Scientist: The target is a DUF3253 domain-containing protein from a Rhodospirillaceae bacterium: MNDAVPKPPPPELDPIAQAILDFLCLQEPPADVKPIEVAKFVATKRARRAASPNLWRRYLPAVRQQGKFLARQGRILIIHRGQPADPNSVKGLVRYRLVETDAKVDA

The starting design is an 88-residue minibinder: SEEAKKRKKELEKIVEEMEREGPAPEPLETMKRIIEVLKKNPSIGDLENAKKQLKEVKGENPNDEMIKMLADDLISRVEDMIKAKKNQ

Predicted complex (target, then binder):
């Protein structure tokens, strides 16, 4: 049973949030990734030509915001000094780790 | 000590990231100098001064997300070191 929504459901994930998940899924073998690496990934995808070396700086705030959002949803872990950290209080240098998905449960 | 060796190793990783990703405007050079102090078994006074300087760098660069991340990480490490020294 769901609540009636007066509007259509919200759109899919923010493109930056989706980029975090996409970049994590591209790691083979799985690896924890830096927010800067995701920001560079986004910058590369959005440039039609070689991105300037600093374009990623424009995306870093959004990546950090969306990383916390995904962690609050339980879709990633924010890793601080090698350990999962509380997305609501963590500060400093972190990495993102993909939470084990429904695919692992199906296997 | 093994704690000092681990701390030095972690701080060197932070310097490597700073050098690779953010060639130095003035705030990055200030943070590198603070890191050198932290690597050399700093006193509580050195640590309090480092924390003050890091907060100033962060406040002077409110729109630089890289500076904010680095400063927050170093402040957290300084606070841990102060706490550890006070518990000796």
């Amino acid at each position: 049973m769901n609540d009636a929504v007066p509007k259509p459901p919200p759109p899919e994930l923010d493109p930056i949030a989706q980029a975090i998940l996409d970049f994590l899924c591209l790691q083979e073998p799985p690896a924890d990734v830096k927010p800067i690496e995701v920001a560079k990934f986004v910058a590369t995808k959005r440039a039609r030509r070689a991105a300037s070396p600093n374009l990623w700086r424009r995306y870093l705030p959004a990546v950090r915001q969306q990383g916390k959002f995904l962690a609050r949803q339980g879709r990633i872990l924010i890793i601080h000094r090698g350990q999962p950290a509380d997305p609501n209080s963590v500060k400093g240098l972190v990495r993102y780790r993909l939470v084990e998905t429904d695919a692992k449960v199906d296997a | 000590s093994e704690e000092a060796k681990k701390r030095k190793k972690e701080l060197e990783k932070i310097v490597e990231e700073m050098e690779r990703e953010g060639p130095a405007p003035e705030p990055l050079e200030t943070m590198k100098r603070i890191i050198e102090v932290l690597k050399k078994n700093p006193s509580i006074g050195d640590l309090e001064n480092a924390k003050k300087q890091l907060k100033e760098v962060k406040g002077e660069n409110p729109n630089d997300e890289m500076i904010k991340m680095l400063a927050d990480d170093l402040i957290s490490r300084v606070e841990d070191m102060i706490k550890a020294k006070k518990n000796q």

What is the site like?

Colleague: It combines hydrophobic patches with many positive charges. Target helices supply I36, K40, W56, R57, L60, P61 and R64, and loops supply K34, H80, R81, K91, G92 and L93. The binder meets them with helix 4, supported by helix 1. All structures and outcomes here come from computed models and their scoring, with none confirmed by experiment.

Scientist: How does the binder respond to E17->H + G22->Q + D73->L?

Colleague: E17 grazes target K34 and L93, and G22, in a loop, has no regular partner. D73 rests against target G92 and L93, hydrogen bonding to the L93 backbone. The variant ranks far worse than the start and cannot be placed reliably. Leucine's side chain cannot make that bond, which may contribute.

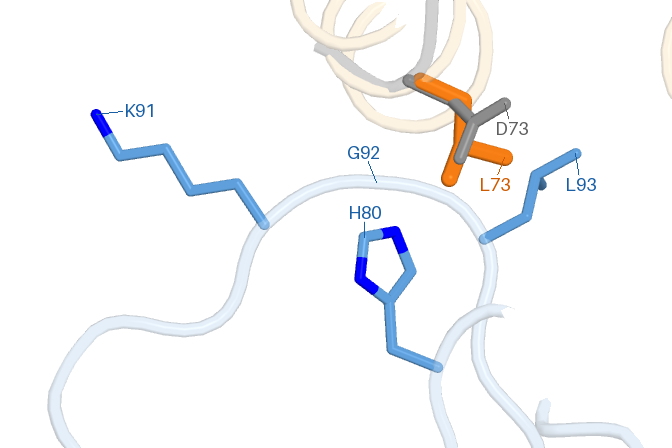
D73->L is overlaid on the starting pose near target G92 and L93, with the old side chain gray, the new one orange and target residues blue. Dashes in these pictures mark polar contacts in a single prediction; the text counts only contacts that most of the models share.

Scientist: And D72->Q + D73->S?

Colleague: D72 lightly touches target K91 and G92, next to D73's bond with target L93. Computed binding goes down sharply, leaving the binder's position uncertain. Removing two acids beside a basic loop is a plausible cause.

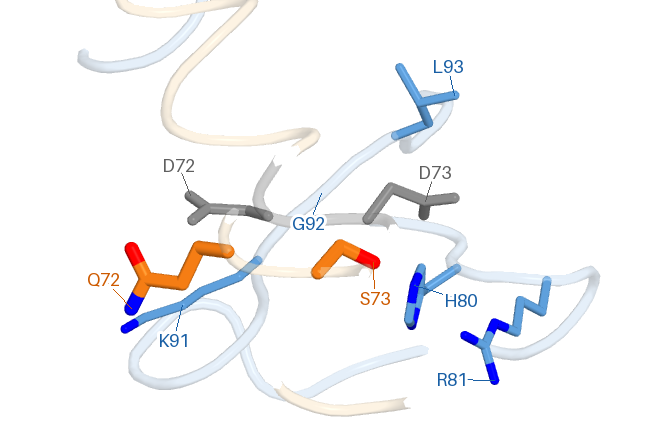
D72->Q + D73->S is overlaid on the starting pose near target K91, G92 and L93.

Scientist: What about E21->F + R77->E?

Colleague: E21, on helix 1, touches target I36 and forms a salt bridge with K40. R77, on helix 4, lies against target R81 despite their like charges. The pair is predicted to be very harmful, with no dependable pose. Any relief of that repulsion is apparently outweighed, though either change could be responsible.

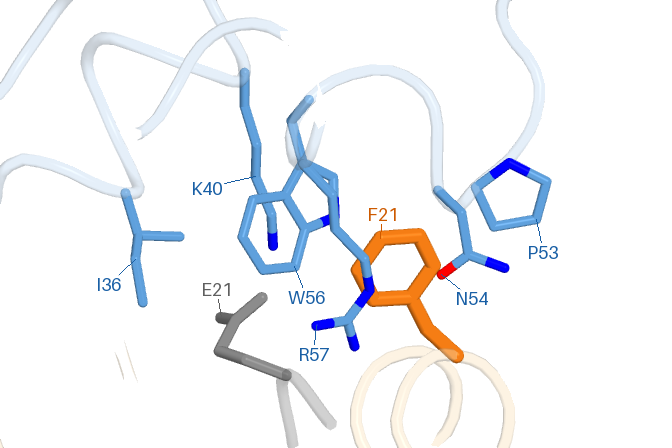
E21->F is overlaid on the starting pose near target I36, K40 and W56.

Scientist: What happens with E17->K + M69->P + R77->E?

Colleague: M69, on helix 4, nestles among target I36, L60 and R64, while E17 and R77 neighbor target K34 and R81, respectively. This variant is far inferior by the score, and its placement is unresolved. Proline probably disturbs the helix, and two charge reversals complicate the reading.

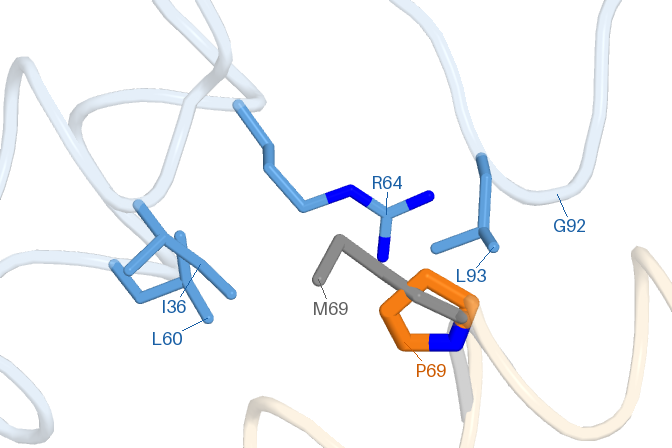
M69->P is overlaid on the starting pose near target I36, L60 and R64.

Scientist: And M69->E + S76->A?

Colleague: These replace the same methionine and a serine that just reaches target R81. The variant ranks far worse, without a trustworthy pose. Glutamate could in principle pair with target R64, but likely suits the greasy I36 and L60 poorly.

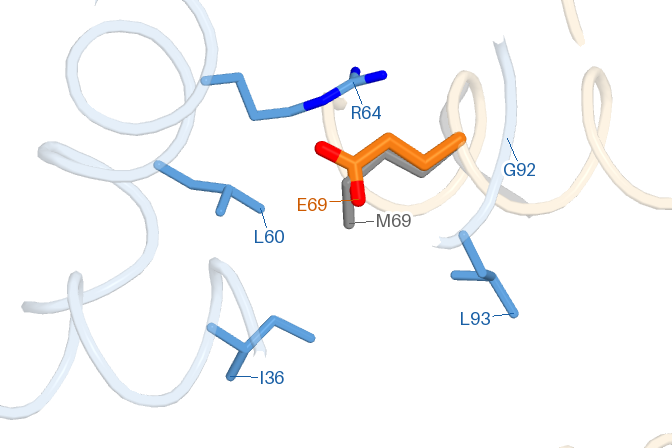
M69->E is overlaid on the starting pose near target I36, L60 and R64.

Scientist: How does M69->Q + D73->H fare?

Colleague: It alters both the packing around target L60 and the residue bonded to target L93. The combination is predicted to be strongly deleterious. No reliable arrangement emerges, so lost hydrophobic contact and a lost carboxylate are only candidate explanations.

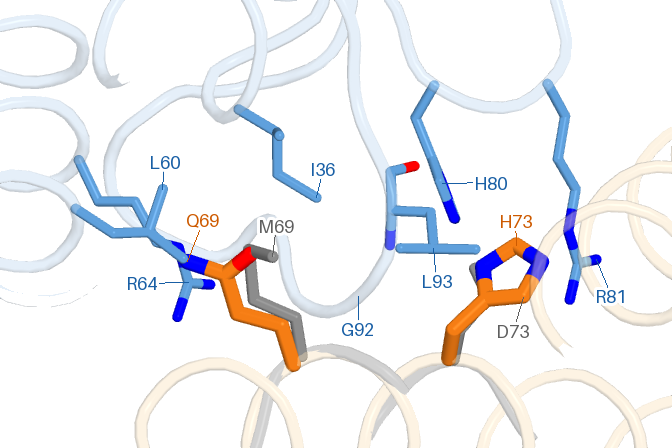
M69->Q + D73->H is overlaid on the starting pose near target I36, L60, H80 and L93.

Scientist: What about R20->Y + L28->K + D73->E?

Colleague: R20 sits near the similarly charged target K34, L28 on helix 2 has no stable target contact, and D73 holds the target's L93 backbone. Computed binding goes up greatly, making this the running best. E73 keeps the aspartate's contacts and adds a hydrogen bond to target H80 and a salt bridge to R81. Binder E17 now pairs with target K34, although M69 leaves target I36. Neither Y20 nor K28 engages the target steadily, so glutamate's longer reach is the likeliest reason, though it is not isolated. All three changes carry forward.

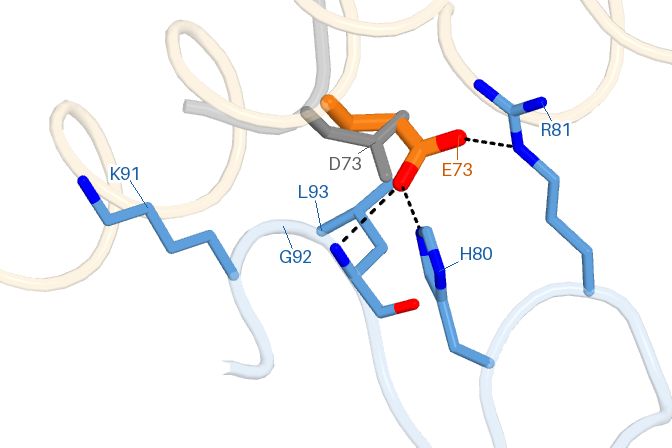
D73->E is shown with target H80, R81, G92 and L93.

Scientist: From there, what does E73->Q + S76->D do?

Colleague: E73 has the network just described, and S76 now hydrogen bonds to target R81. The variant is far inferior to the running best by the score, with no convincing pose. Glutamine keeps the length but loses the charge, suggesting that charge matters, though D76 may share the blame.

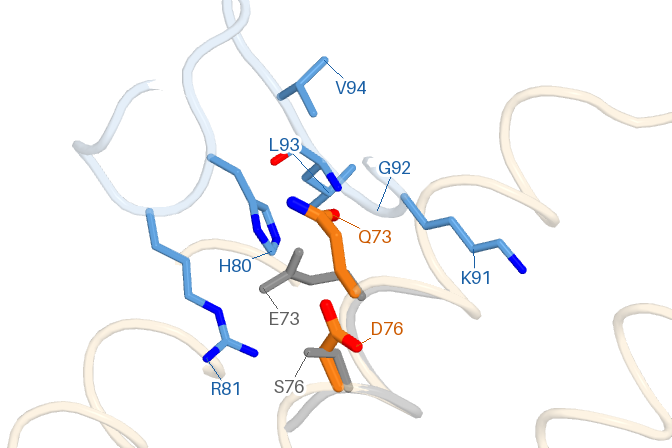
E73->Q + S76->D is overlaid on the running best's pose near target H80, R81 and L93.

Scientist: And M66->L + L70->F?

Colleague: Both are on helix 4, with M66 against target L60 and L70 against target L93. The pair is predicted to be beneficial and joins the running best. L66 spans target I36, W56 and L60, F70 stays on L93, and M69 regains target I36. Better hydrophobic fit seems to outweigh the loss of binder D64's salt bridge to target R57 and of the links from E73 and S76 to target R81.

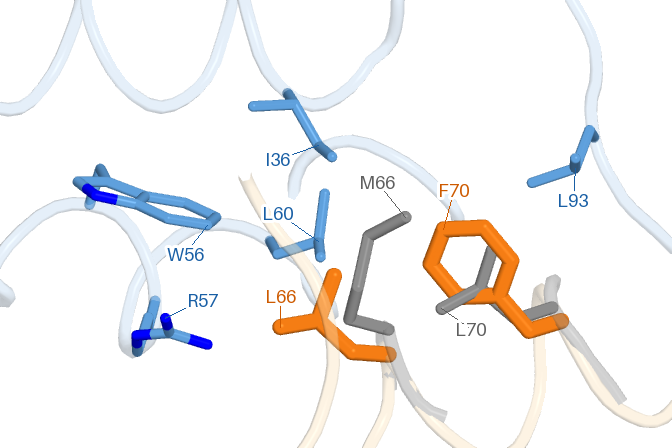
M66->L + L70->F is shown with target I36, W56, L60 and L93.

Scientist: What comes of L66->Q + D80->I?

Colleague: L66 covers that hydrophobic patch, and D80, farther along helix 4, forms a salt bridge with target R81. Computed binding goes down steeply. Q66 retains target W56 and L60 but loses I36, and I80 only skims target R81, which pairs with binder E10 instead. A polar amide on the patch is a likely cost.

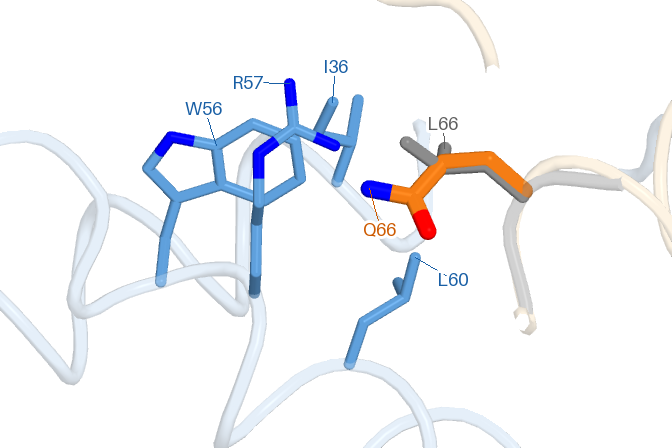
L66->Q is shown with target I36, W56 and L60.

Scientist: How about E65->D + D80->S?

Colleague: E65 lies across target L60, P61 and R64, pairing with that arginine, as D80 does with target R81. The changes are predicted to be about neutral and are not kept. D65 preserves the same contacts, while S80 lets go and binder E10 takes up target R81. D80's bridge therefore looks dispensable, which points toward Q66 in the previous variant.

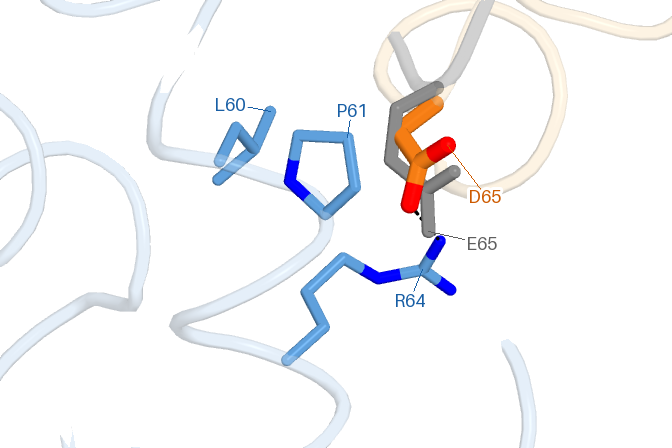
E65->D is shown with target L60, P61 and R64.

Scientist: And E17->K + E21->K + F70->N?

Colleague: E17 brushes target K34 and L93, E21 meets target I36 and K40, and F70 covers target L93. This ranks far worse, and the binder cannot be positioned with confidence. Lysines facing lysines and a polar group facing leucine could each hurt.

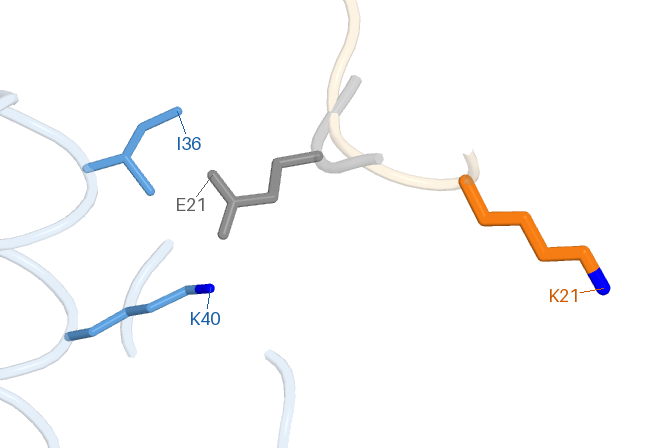
E21->K is overlaid on the running best's pose near target I36 and K40.

Scientist: What does L66->M + R77->Y give?

Colleague: L66 touches target I36, W56 and L60, and R77 leans on target R81. The result is inferior by the score. M66 reaches the same residues, Y77 keeps the contact without the repulsion, and E73 and S76 recover their links to target R81. The contacts do not explain this decline.

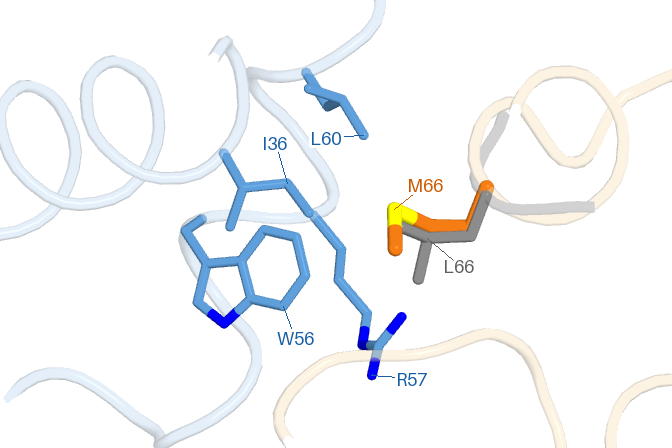
L66->M is shown with target I36, W56 and L60.

Scientist: What about I14->F + E65->L + R77->K?

Colleague: I14, on helix 1, touches target L93, E65 pairs with target R64, and R77 adjoins target R81. Together the changes are predicted to be very harmful. F14 stays on target L93, and K77 remains near R81 without resting on it. L65 keeps its neighbors but loses the salt bridge, and both L66 and M69 slip off target I36. Those losses may outweigh the restored links from E73 and S76 to target R81.

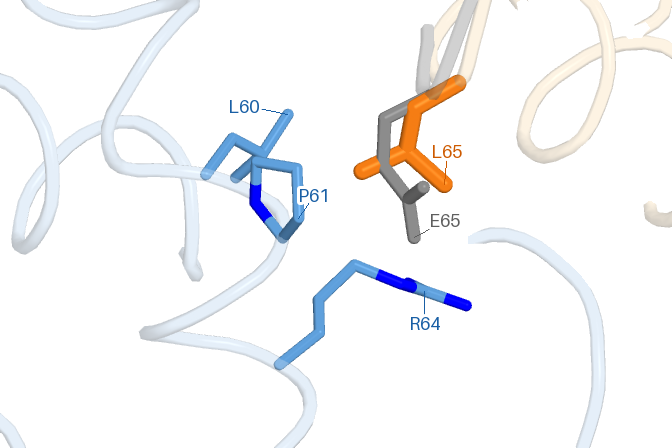
E65->L is shown with target L60, P61 and R64.

Scientist: And E10->D + D72->P + D80->A?

Colleague: E10 grazes target R81, D80 pairs with it, and D72 sits against target K91. Computed binding goes down. D10 and A80 have no lasting partners, P72 only brushes target K91 and G92, and M69 loses target L60, although E73 regains its bridge to R81. Proline may distort helix 4.

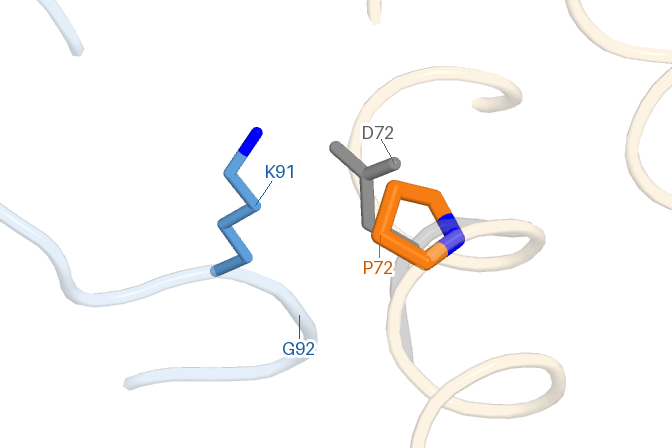
D72->P is shown with target K91 and G92.

Scientist: How does Y20->R + P23->V compare?

Colleague: Neither Y20 on helix 1 nor P23 in the following loop contacts the target consistently. The variant ranks better and becomes the running best. V23 lightly touches target R57, and E21 gains a backbone hydrogen bond to that arginine. Replacing proline may let the loop settle closer, despite binder R20 and K68 now lying near the like charges of target K34 and R64. Neither change is tested alone.

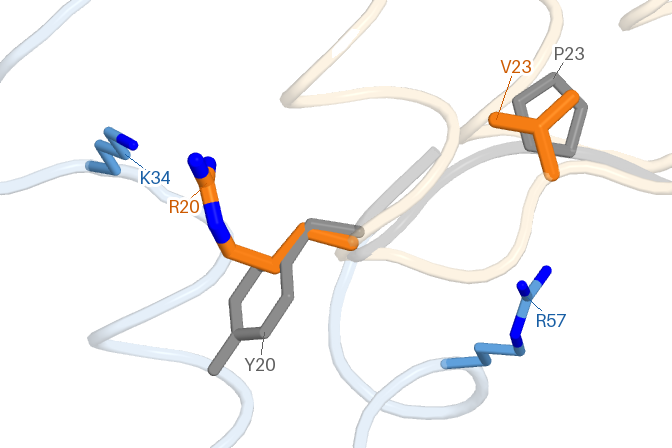
Y20->R + P23->V is shown with target K34 and R57.

Scientist: What about E21->Y + E26->V + K68->I?

Colleague: E21 engages target I36, K40 and R57, E26 on helix 2 has no steady partner, and K68 is near target R64. The set is predicted to be harmless but no real gain, so the running best stands. Y21 lies against target I36, K40 and W56, hydrogen bonds to K34 and keeps the backbone bond to R57, perhaps offsetting the lost salt bridge. V26 and I68 make no sustained contact.

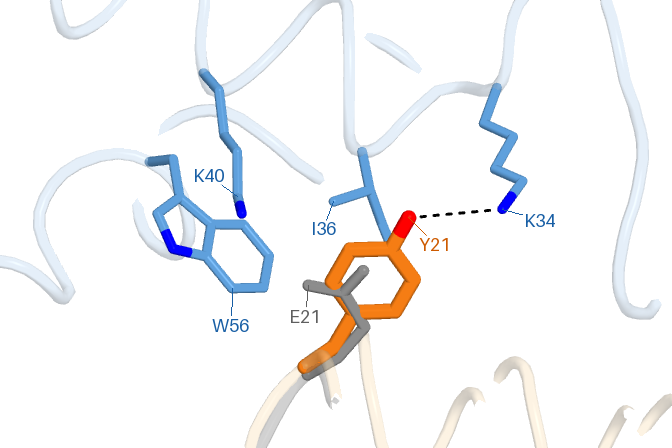
E21->Y is shown with target K34, I36, K40 and W56.

Scientist: And E21->F + M69->H + S76->Q?

Colleague: E21 has those same partners, M69 touches target I36, L60, R64 and L93, and S76 skims target H80. The variant ranks far worse and has no reliable placement. Since an aromatic at 21 can be tolerated, losing M69 is the stronger suspect, although phenylalanine lacks tyrosine's hydroxyl and Q76 may also matter.

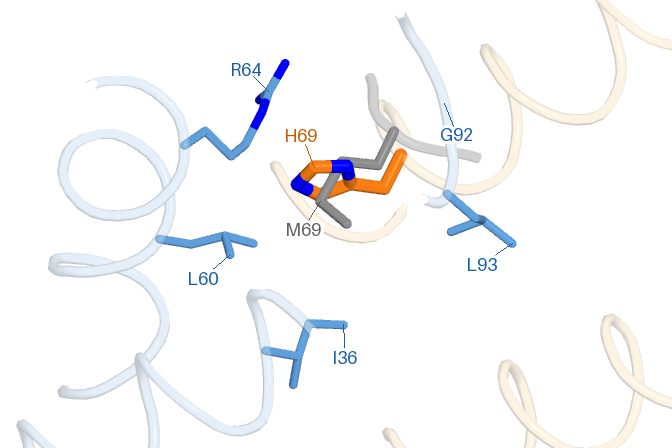
M69->H is overlaid on the running best's pose near target I36, L60, R64 and L93.

Scientist: Which design is best overall?

Colleague: It carries P23->V + L28->K + M66->L + L70->F + D73->E, with position 20 back at arginine. It is far superior to the start by the score, and its interface is predicted with confidence. Its sequence is: SEEAKKRKKELEKIVEEMEREGVAPEPKETMKRIIEVLKKNPSIGDLENAKKQLKEVKGENPNDELIKMFADELISRVEDMIKAKKNQ

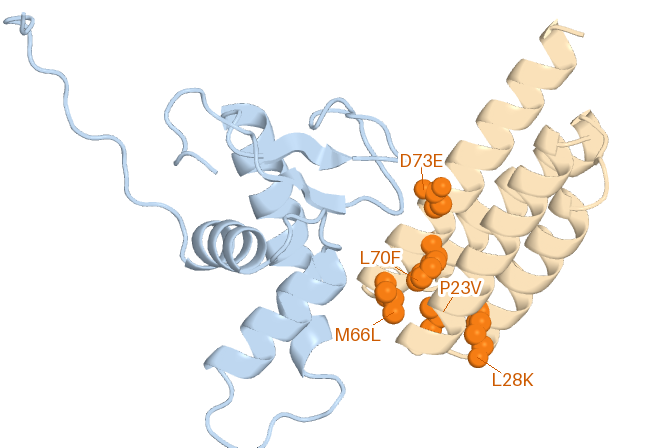
The final complex has the target pale blue, the binder pale orange and the side chains that differ from the start as orange spheres.

Scientist: So what does this target want from a binder?

Colleague: The predictions favor an intact helix 4 with hydrophobic contacts flanked by acids, though grouped changes make each assignment an inference. L66, M69 and F70 cover target I36, W56, L60 and L93. Glutamate at 73 reaches target H80 and the L93 backbone, and either acid at 65 pairs with target R64. Glutamate or tyrosine at 21 suits the surface around target K40, and valine at 23 accompanies backbone bonds to target R57. D80 seems more negotiable.

They disfavor proline in helix 4, polar residues at 66, 69 or 70, losing the acid at 65 or 73, and lysines at 17 and 21. Even an apparent charge clash calls for caution, since every variant that replaces binder R77 ranks worse.